# Reading the interface between a minibinder and a DUF6883 domain

Our target is a DUF6883 domain-containing protein from the Terrabacteria group, and the chain shown may be just one domain of it.

Target sequence: MRDYCLNLEHDNGKHKARLFSSILGMTADDAEDLRQILLEVVKTNEVREGRKDGFGQRYTLDFAIEWQNRSATLRSGWIIDNGSKTPKLTTCYPL

The site combines a helical face, the neighboring strands and several loops, with hydrophobic side chains bordered by charged ones. Against it sits a 63-residue minibinder with two helices.

Starting binder: QQQKKKKKKELKELMKEFVELFSELKEIYKKFKKNGNKKRAIAAIIAFEILEEMMKAFSKLLN

Predicted structure:
């Protein structure tokens, strides 16, 4: 992987799994850090609305990852297709 | 051999914690949706999707 974030080449379910390809090496301790990250993001962050078109409504969500001695902010992009409720990852990269 | 059984037990306990986290995220979503805070409600949906993918990955490790 050129970056630790996924580059989106296809709009299908494969990219959700690749968003967390580095997570496959995570231990139970790392999963607790992920729990804390997710809870903190939903309590303190809002999505930013992006372009809406014939495909759907786009959103951006930034979230800080702080675990062990590492710290980074990831910018993730999502689309919710028209008629769907499930967000699909479109982009993810470090800031 | 005993360490492998310990690790599998820890993963099962972790999966139970993730199920509880699903419930917590759902309640946060309902709160923001009820209050009309659309941007935070959608952030909760995204967090829910991330957690669901994590649970799928860990579930494969248990089987």
């Amino acid at each position: 992987m050129r970056d630790y974030c996924l580059n989106l080449e296809h709009d299908n379910g494969k990219h959700k799994a690749r968003l967390f390809s580095s997570i496959l090496g995570m231990t139970a301790d790392d999963a607790e850090d992920l729990r804390q990250i997710l809870l903190e993001v939903v309590k303190t962050n809002e999505v930013r609305e992006g372009r809406k078109d014939g495909f759907g409504q786009r959103y951006t969500l930034d979230f800080a990852i702080e675990w062990q001695n590492r710290s980074a902010t990831l910018r993730s992009g999502w689309i919710i297709d028209n008629g769907s409720k499930t967000p699909k990852l479109t982009t993810c990269y470090p800031l | 051999q005993q360490q492998k059984k310990k690790k599998k037990k820890e993963l099962k306990e972790l999966m139970k914690e993730f199920v509880e986290l699903f419930s917590e995220l759902k309640e946060i979503y309902k709160k923001f949706k009820k209050n009309g805070n659309k941007k935070r409600a959608i952030a909760a949906i995204i967090a829910f999707e991330i957690l669901e993918e994590m649970m799928k990955a860990f579930s494969k490790l248990l089987n």

Nobody has measured binding here: every structure and outcome you will meet is a computer prediction. A script picks the mutations, which are always in the binder, and each candidate is compared with the working design, the best so far.

## Along both helices

We begin with R40→K, I46→R and E53→Q. Binder R40 forms a salt bridge with target E46 and a hydrogen bond to the backbone of K43. Binder I46 rests against target L61, W78 and P87, and E53 against K16. This candidate is far inferior by the score, with no reliable placement on the target. Pushing a charged arginine into a hydrophobic patch is the likeliest cost, though the other mutations may contribute.

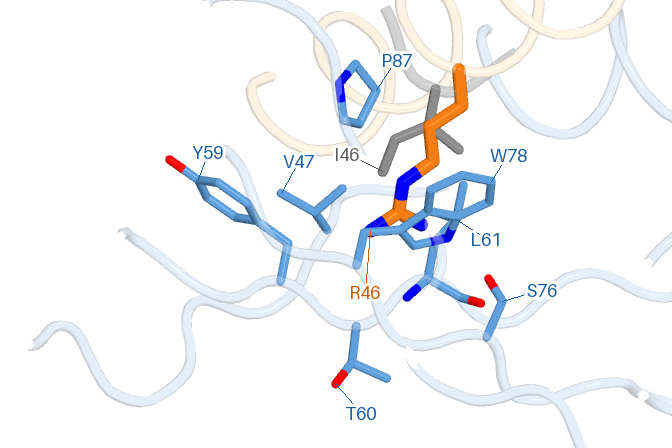
I46→R, overlaid on the earlier pose, near target L61, W78 and P87, with the old side chain gray, the new one orange and target residues blue. Dashes in these pictures mark polar contacts in a single prediction; the text follows the consensus of the predictions, so the two can differ.

Next come F18→Y, R40→Y and E49→D. Binder F18 touches target A31, R40 has its salt bridge, and E49 pairs with target K16 while leaning on P87. The combination is predicted to weaken binding, and its pose is uncertain. Tyrosine cannot replace arginine's charge, and aspartate has less reach than glutamate, so either could be responsible.

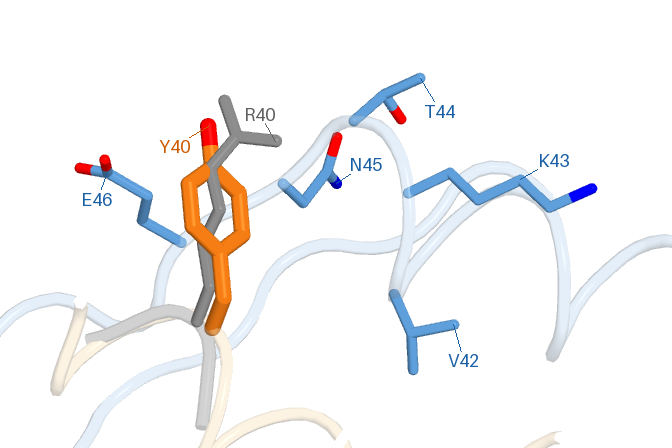
R40→Y, overlaid on the earlier pose, beside target V42, K43 and E46.

Now take E49→D with F32→A and I42→L. Binder F32 only grazes target V42, while I42 lies against V47 and Y59. By the score, the result is inferior, and no convincing pose emerges. Two of these mutations look conservative, but even a small change of shape or length may disturb a close fit.

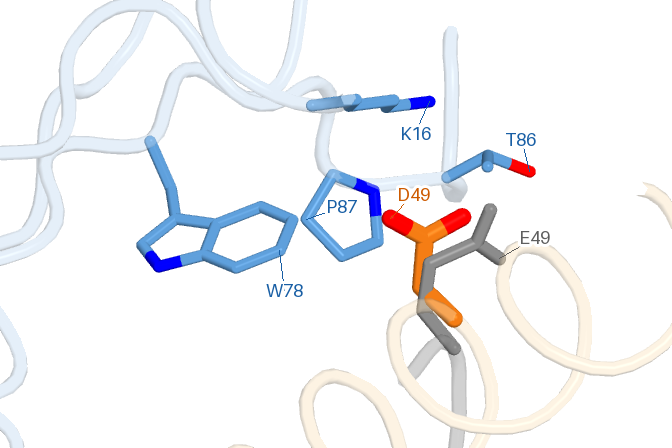
E49→D with target K16, W78, T86 and P87.

Here is a single mutation, L25→F, at a leucine that contacts target V42. The prediction is weaker binding. Without a dependable pose, we have no contacts to explain why; we learn only that the ring does not help in this particular sequence.

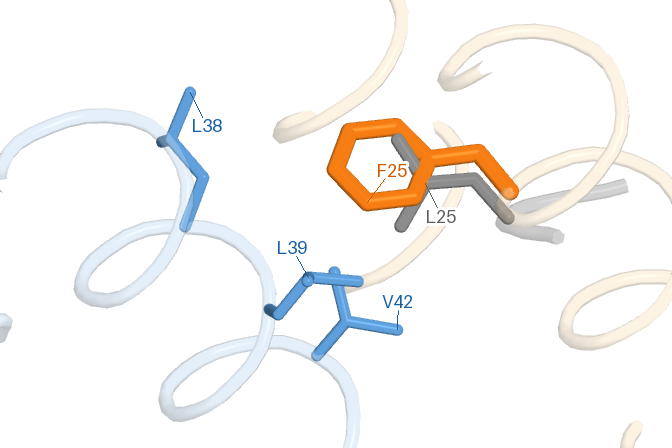
L25→F beside target L38, L39 and V42.

The next candidate combines R40→K, E49→D and I50→G. Alongside the two salt-bridging residues, it alters an isoleucine nestled among target F20, L38 and W78. It comes out inferior by the score and cannot be placed with confidence. Glycine removes that hydrophobic side chain and tends to destabilize helices, making it a plausible culprit.

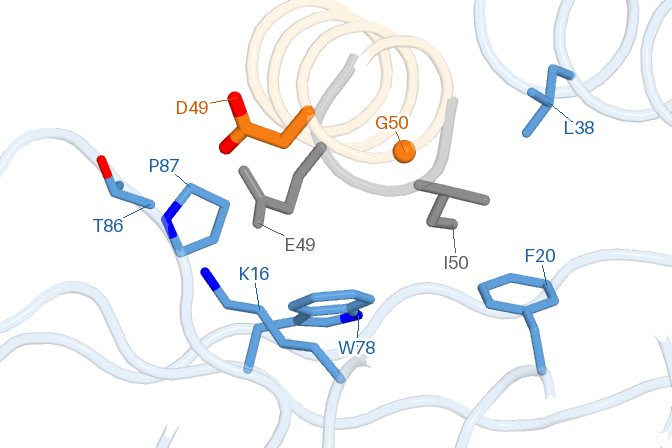
E49→D and I50→G, overlaid on the earlier pose, with target K16, F20, L38, W78 and P87.

What about F18→V, A47→D and E53→L? The original residues touch target A31, L38 and K16, respectively. Binding is predicted to weaken, again with an unsettled pose. Aspartate would put a charge against a leucine, and valine offers less surface than phenylalanine, but we cannot separate these effects.

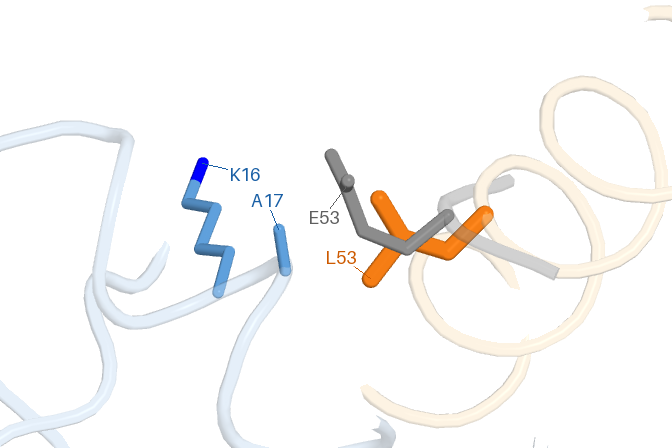
E53→L near target K16 and A17.

## The binder's opening loop and the target's hydrophobic face

K7→R changes a loop residue that has no lasting contact with the target. The candidate is about level by the score. Arginine finds no steady partner either, and elsewhere binder M54 loses touch with target I23. Exchanging positive residues away from the interface seems to matter little, and we keep the starting design.

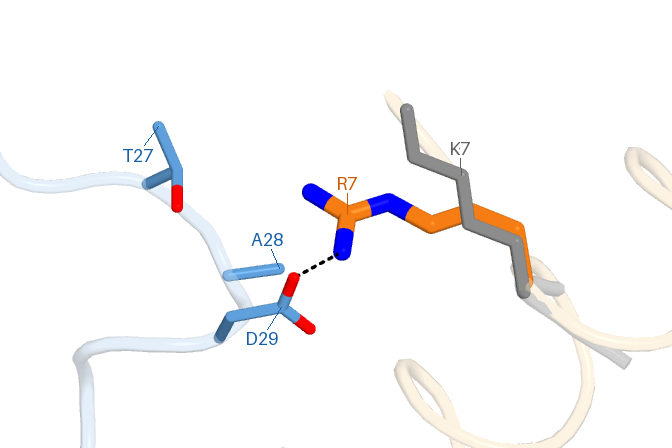
K7→R with target T27, A28 and D29.

Consider L14→W with I46→F. Binder L14 meets target A31, and I46 occupies the patch formed by L61, W78 and P87. This pair is predicted to weaken binding and yields no trustworthy pose. Both replacements remain hydrophobic, so their larger, rigid shapes may be the difficulty.

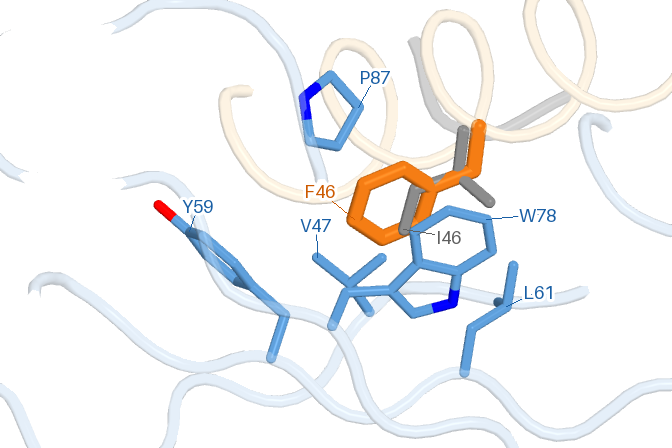
I46→F among target V47, Y59, L61, W78 and P87.

Then we have F32→Y and E53→M, replacing the ring that brushes target V42 and the glutamate next to target K16. The candidate is superior by the score and becomes the working design. Binder Y32 now rests on V42 and hydrogen bonds to its backbone, while M53 reaches target L6. The added hydroxyl and the flexible hydrophobic chain both offer reasonable explanations, and neither is tested alone.

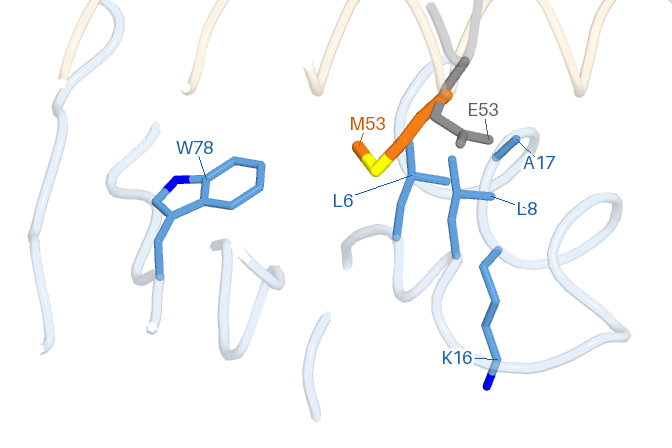
E53→M near target L6, K16, A17 and W78.

On that background come K9→R, E24→V and L25→R. Binder K9 skims target A28, E24 lies against L39, and L25 now contacts both L38 and V42. Predicted binding weakens sharply, and the model settles on no clear pose. Arginine at 25 would bring charge onto a hydrophobic face, while valine at 24 is shorter than glutamate and less comfortable in a helix.

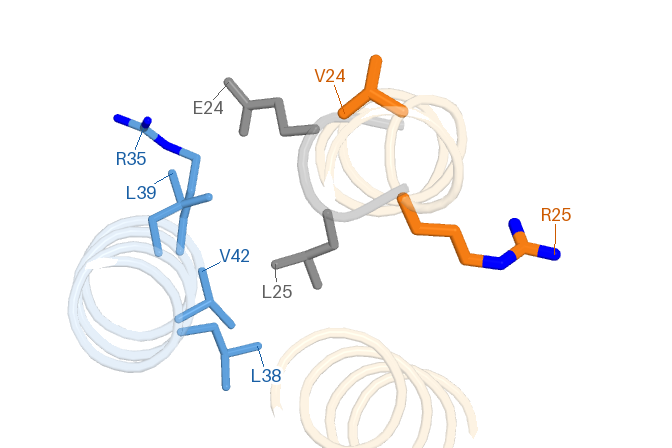
L25→R and E24→V, overlaid on the earlier pose, facing target R35, L38, L39 and V42.

## Around target F20 and W78

M54→Q replaces a methionine that, in the working design, touches target L34. This mutation is predicted to strengthen binding, so we carry it forward. Binder Q54 contacts both F20 and L34, and farther away L14 gains contact with target A28. Glutamine may suit a partly exposed position, with its carbons against the target and its polar tip toward water. The distant contact also suggests a small shift in how the binder sits.

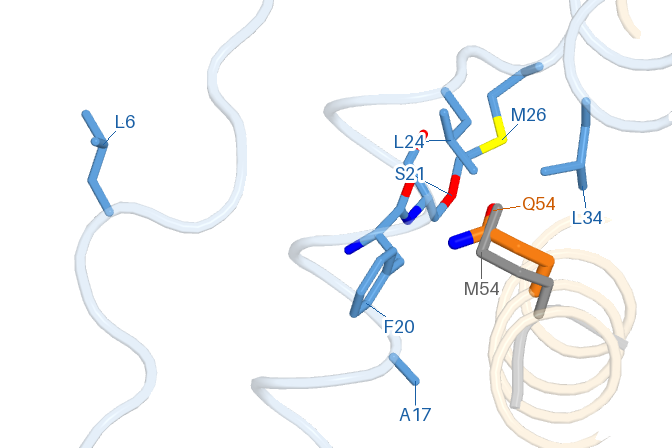
M54→Q with target A17, F20, L24 and L34.

Next are L11→K and E49→F. Binder L11 has no regular target partner, and E49 now lies against W78 and P87, without its earlier salt bridge. The score is essentially unchanged, so the working design stays. K11 makes no steady contact, and F49 adds target T86 to the existing partners, but binder F18 loses contact with L34. Gain and loss may cancel, and the negative charge at 49 appears dispensable here.

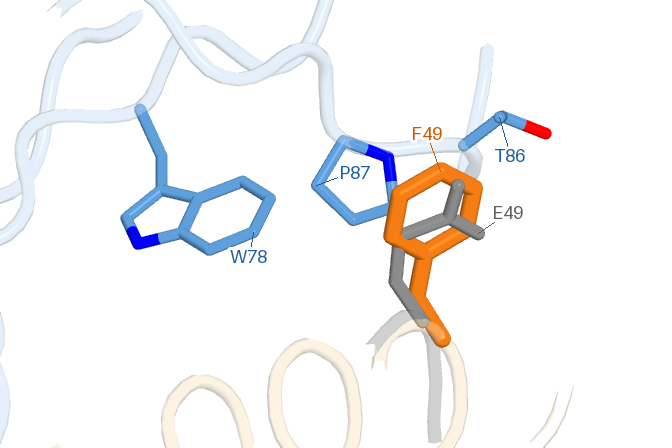
E49→F beside target W78, T86 and P87.

Now we try E17→Y, Y32→M and Q54→F. Binder E17 sits near the like charge of target E32, Y32 hydrogen bonds to the backbone of V42, and Q54 touches F20 and L34. By the score this candidate is far inferior, and its placement is unreliable. Any relief of charge repulsion may be outweighed by losing tyrosine's hydroxyl or by crowding position 54 with a ring.

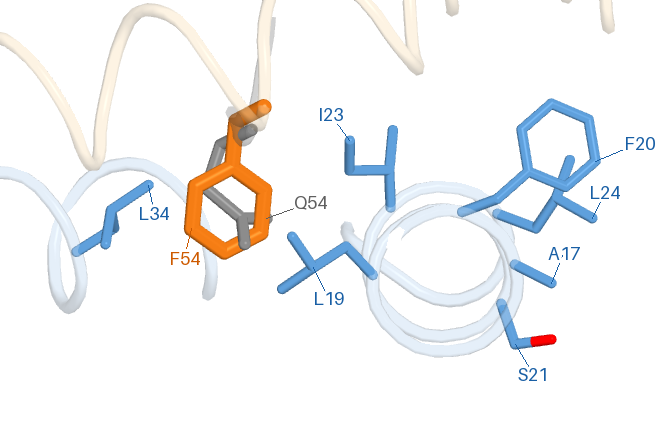
Q54→F near target A17, F20, I23, L24 and L34.

## The target's central helix and its flanking loops

The following candidate carries E10→L, K39→E and E49→D. Binder E10 scarcely reaches target A28, and E49 rests on W78 and P87. Binder K39 lies along target E46 and V47, with a backbone hydrogen bond to V47. The mutations are predicted to weaken binding greatly, leaving no credible pose. That backbone bond needs no particular side chain, but reversing the charge beside E46 could introduce repulsion. Aspartate at 49 has accompanied a loss every time, though never on its own.

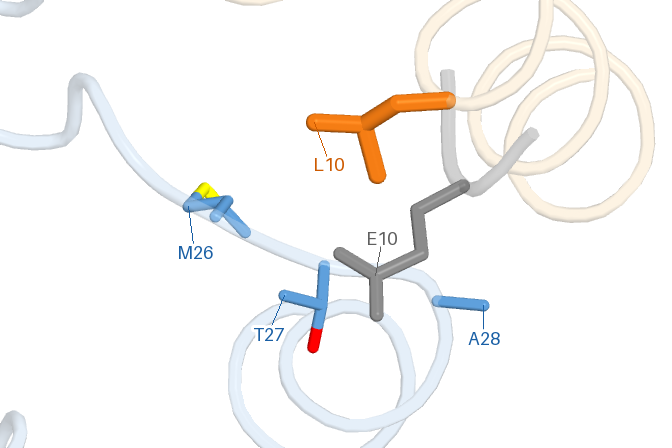
E10→L with target M26, T27 and A28.

We turn to L21→Y, L25→F and E49→Q. Binder L21 contacts target R35 and L39, L25 contacts V42, and E49 contacts W78 and P87. This candidate is far superior by the score and takes over as the working design. Y21 lies against target A31 and R35 and hydrogen bonds to E32. F25 spreads across L38, L39 and V42, while Q49 retains W78.

Elsewhere, binder K9 gains a hydrogen bond to the backbone of target A28, and L51 meets L34 and L38. Binder L14 leaves A31, and Y32 keeps its hydrogen bond but no longer packs against V42. Remember that L25→F alone was inferior in the starting sequence. Its effect may depend on its partners or on the mutations adopted since, or the other two changes may supply the gain.

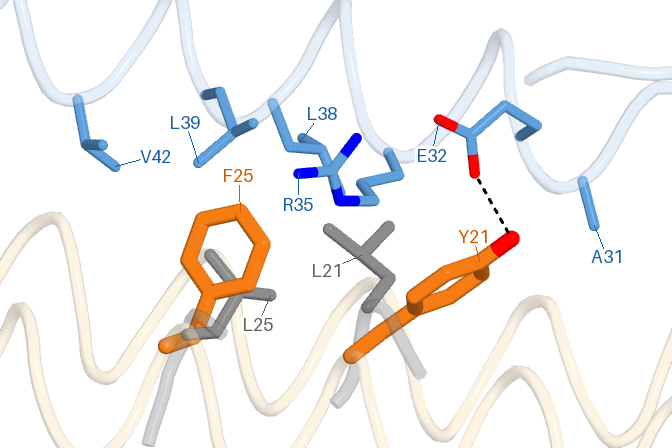
L21→Y and L25→F along target A31, E32, R35, L38, L39 and V42.

F58→A shortens a binder side chain that spans target M26, T27, A28, A31 and L34. The expected effect is weaker binding. Alanine holds no steady contact, and binder K9 loses its hydrogen bond to A28. Because this mutation stands alone, it suggests that the ring both covers this corner and helps hold the nearby loop contact in place.

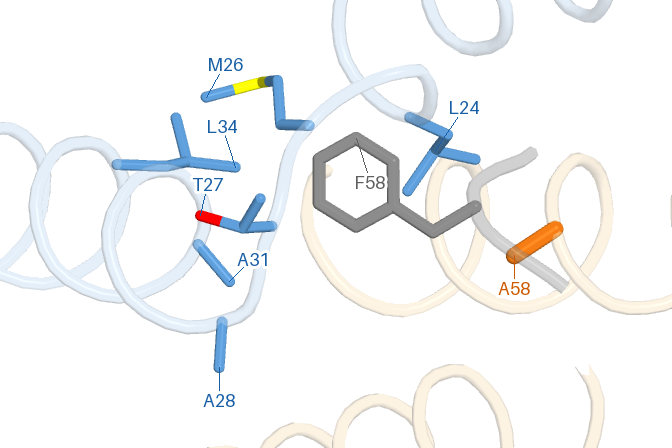
F58→A with target M26, T27, A28, A31 and L34.

## What the target asks of a binder

The best design overall carries L21→Y, L25→F, F32→Y, E49→Q, E53→M and M54→Q. It is far superior to the start by the score, and its interface is predicted with confidence.

Final binder: QQQKKKKKKELKELMKEFVEYFSEFKEIYKKYKKNGNKKRAIAAIIAFQILEMQMKAFSKLLN

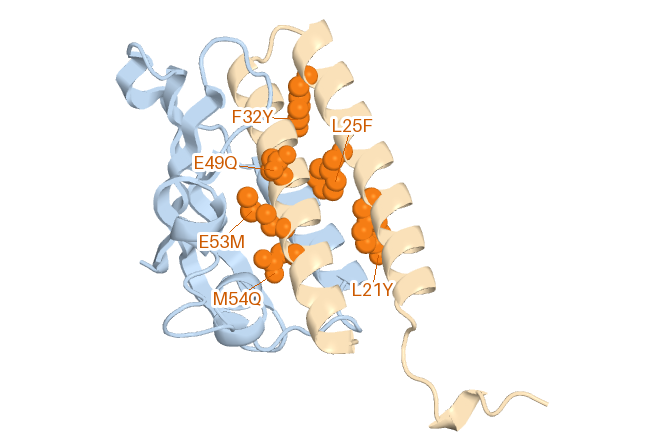
The final complex, with the target pale blue, the binder pale orange and side chains that differ from the start as orange spheres.

The predictions favor a close-fitting hydrophobic center. On the binder's second helix, I46 and I50 cover the region around target W78, while A47 and L51 meet L38, and M53 now also touches W78. A large hydrophobic side chain at 58, here phenylalanine, covers the corner around target A28. On the first helix, Y21 and F25 together lie along the target helix from A31 to V42.

Around that center, the predictions favor well-placed polar groups: binder Y32 bonding to the backbone of target V42, R40 pairing with E46, and E24 pairing with R35. Binder K39 lies alongside target E46, and uncharged glutamines suit binder positions 49 and 54.

They disfavor shrinking F58. More tentatively, since these mutations came in groups, they argue against charge at binder positions 25, 46 and 47, acidic residues at 39, aspartate at 49, glycine at 50, and rings at 46 or 54. All of these preferences are computed, and one that holds in a given sequence may shift when its neighbors change.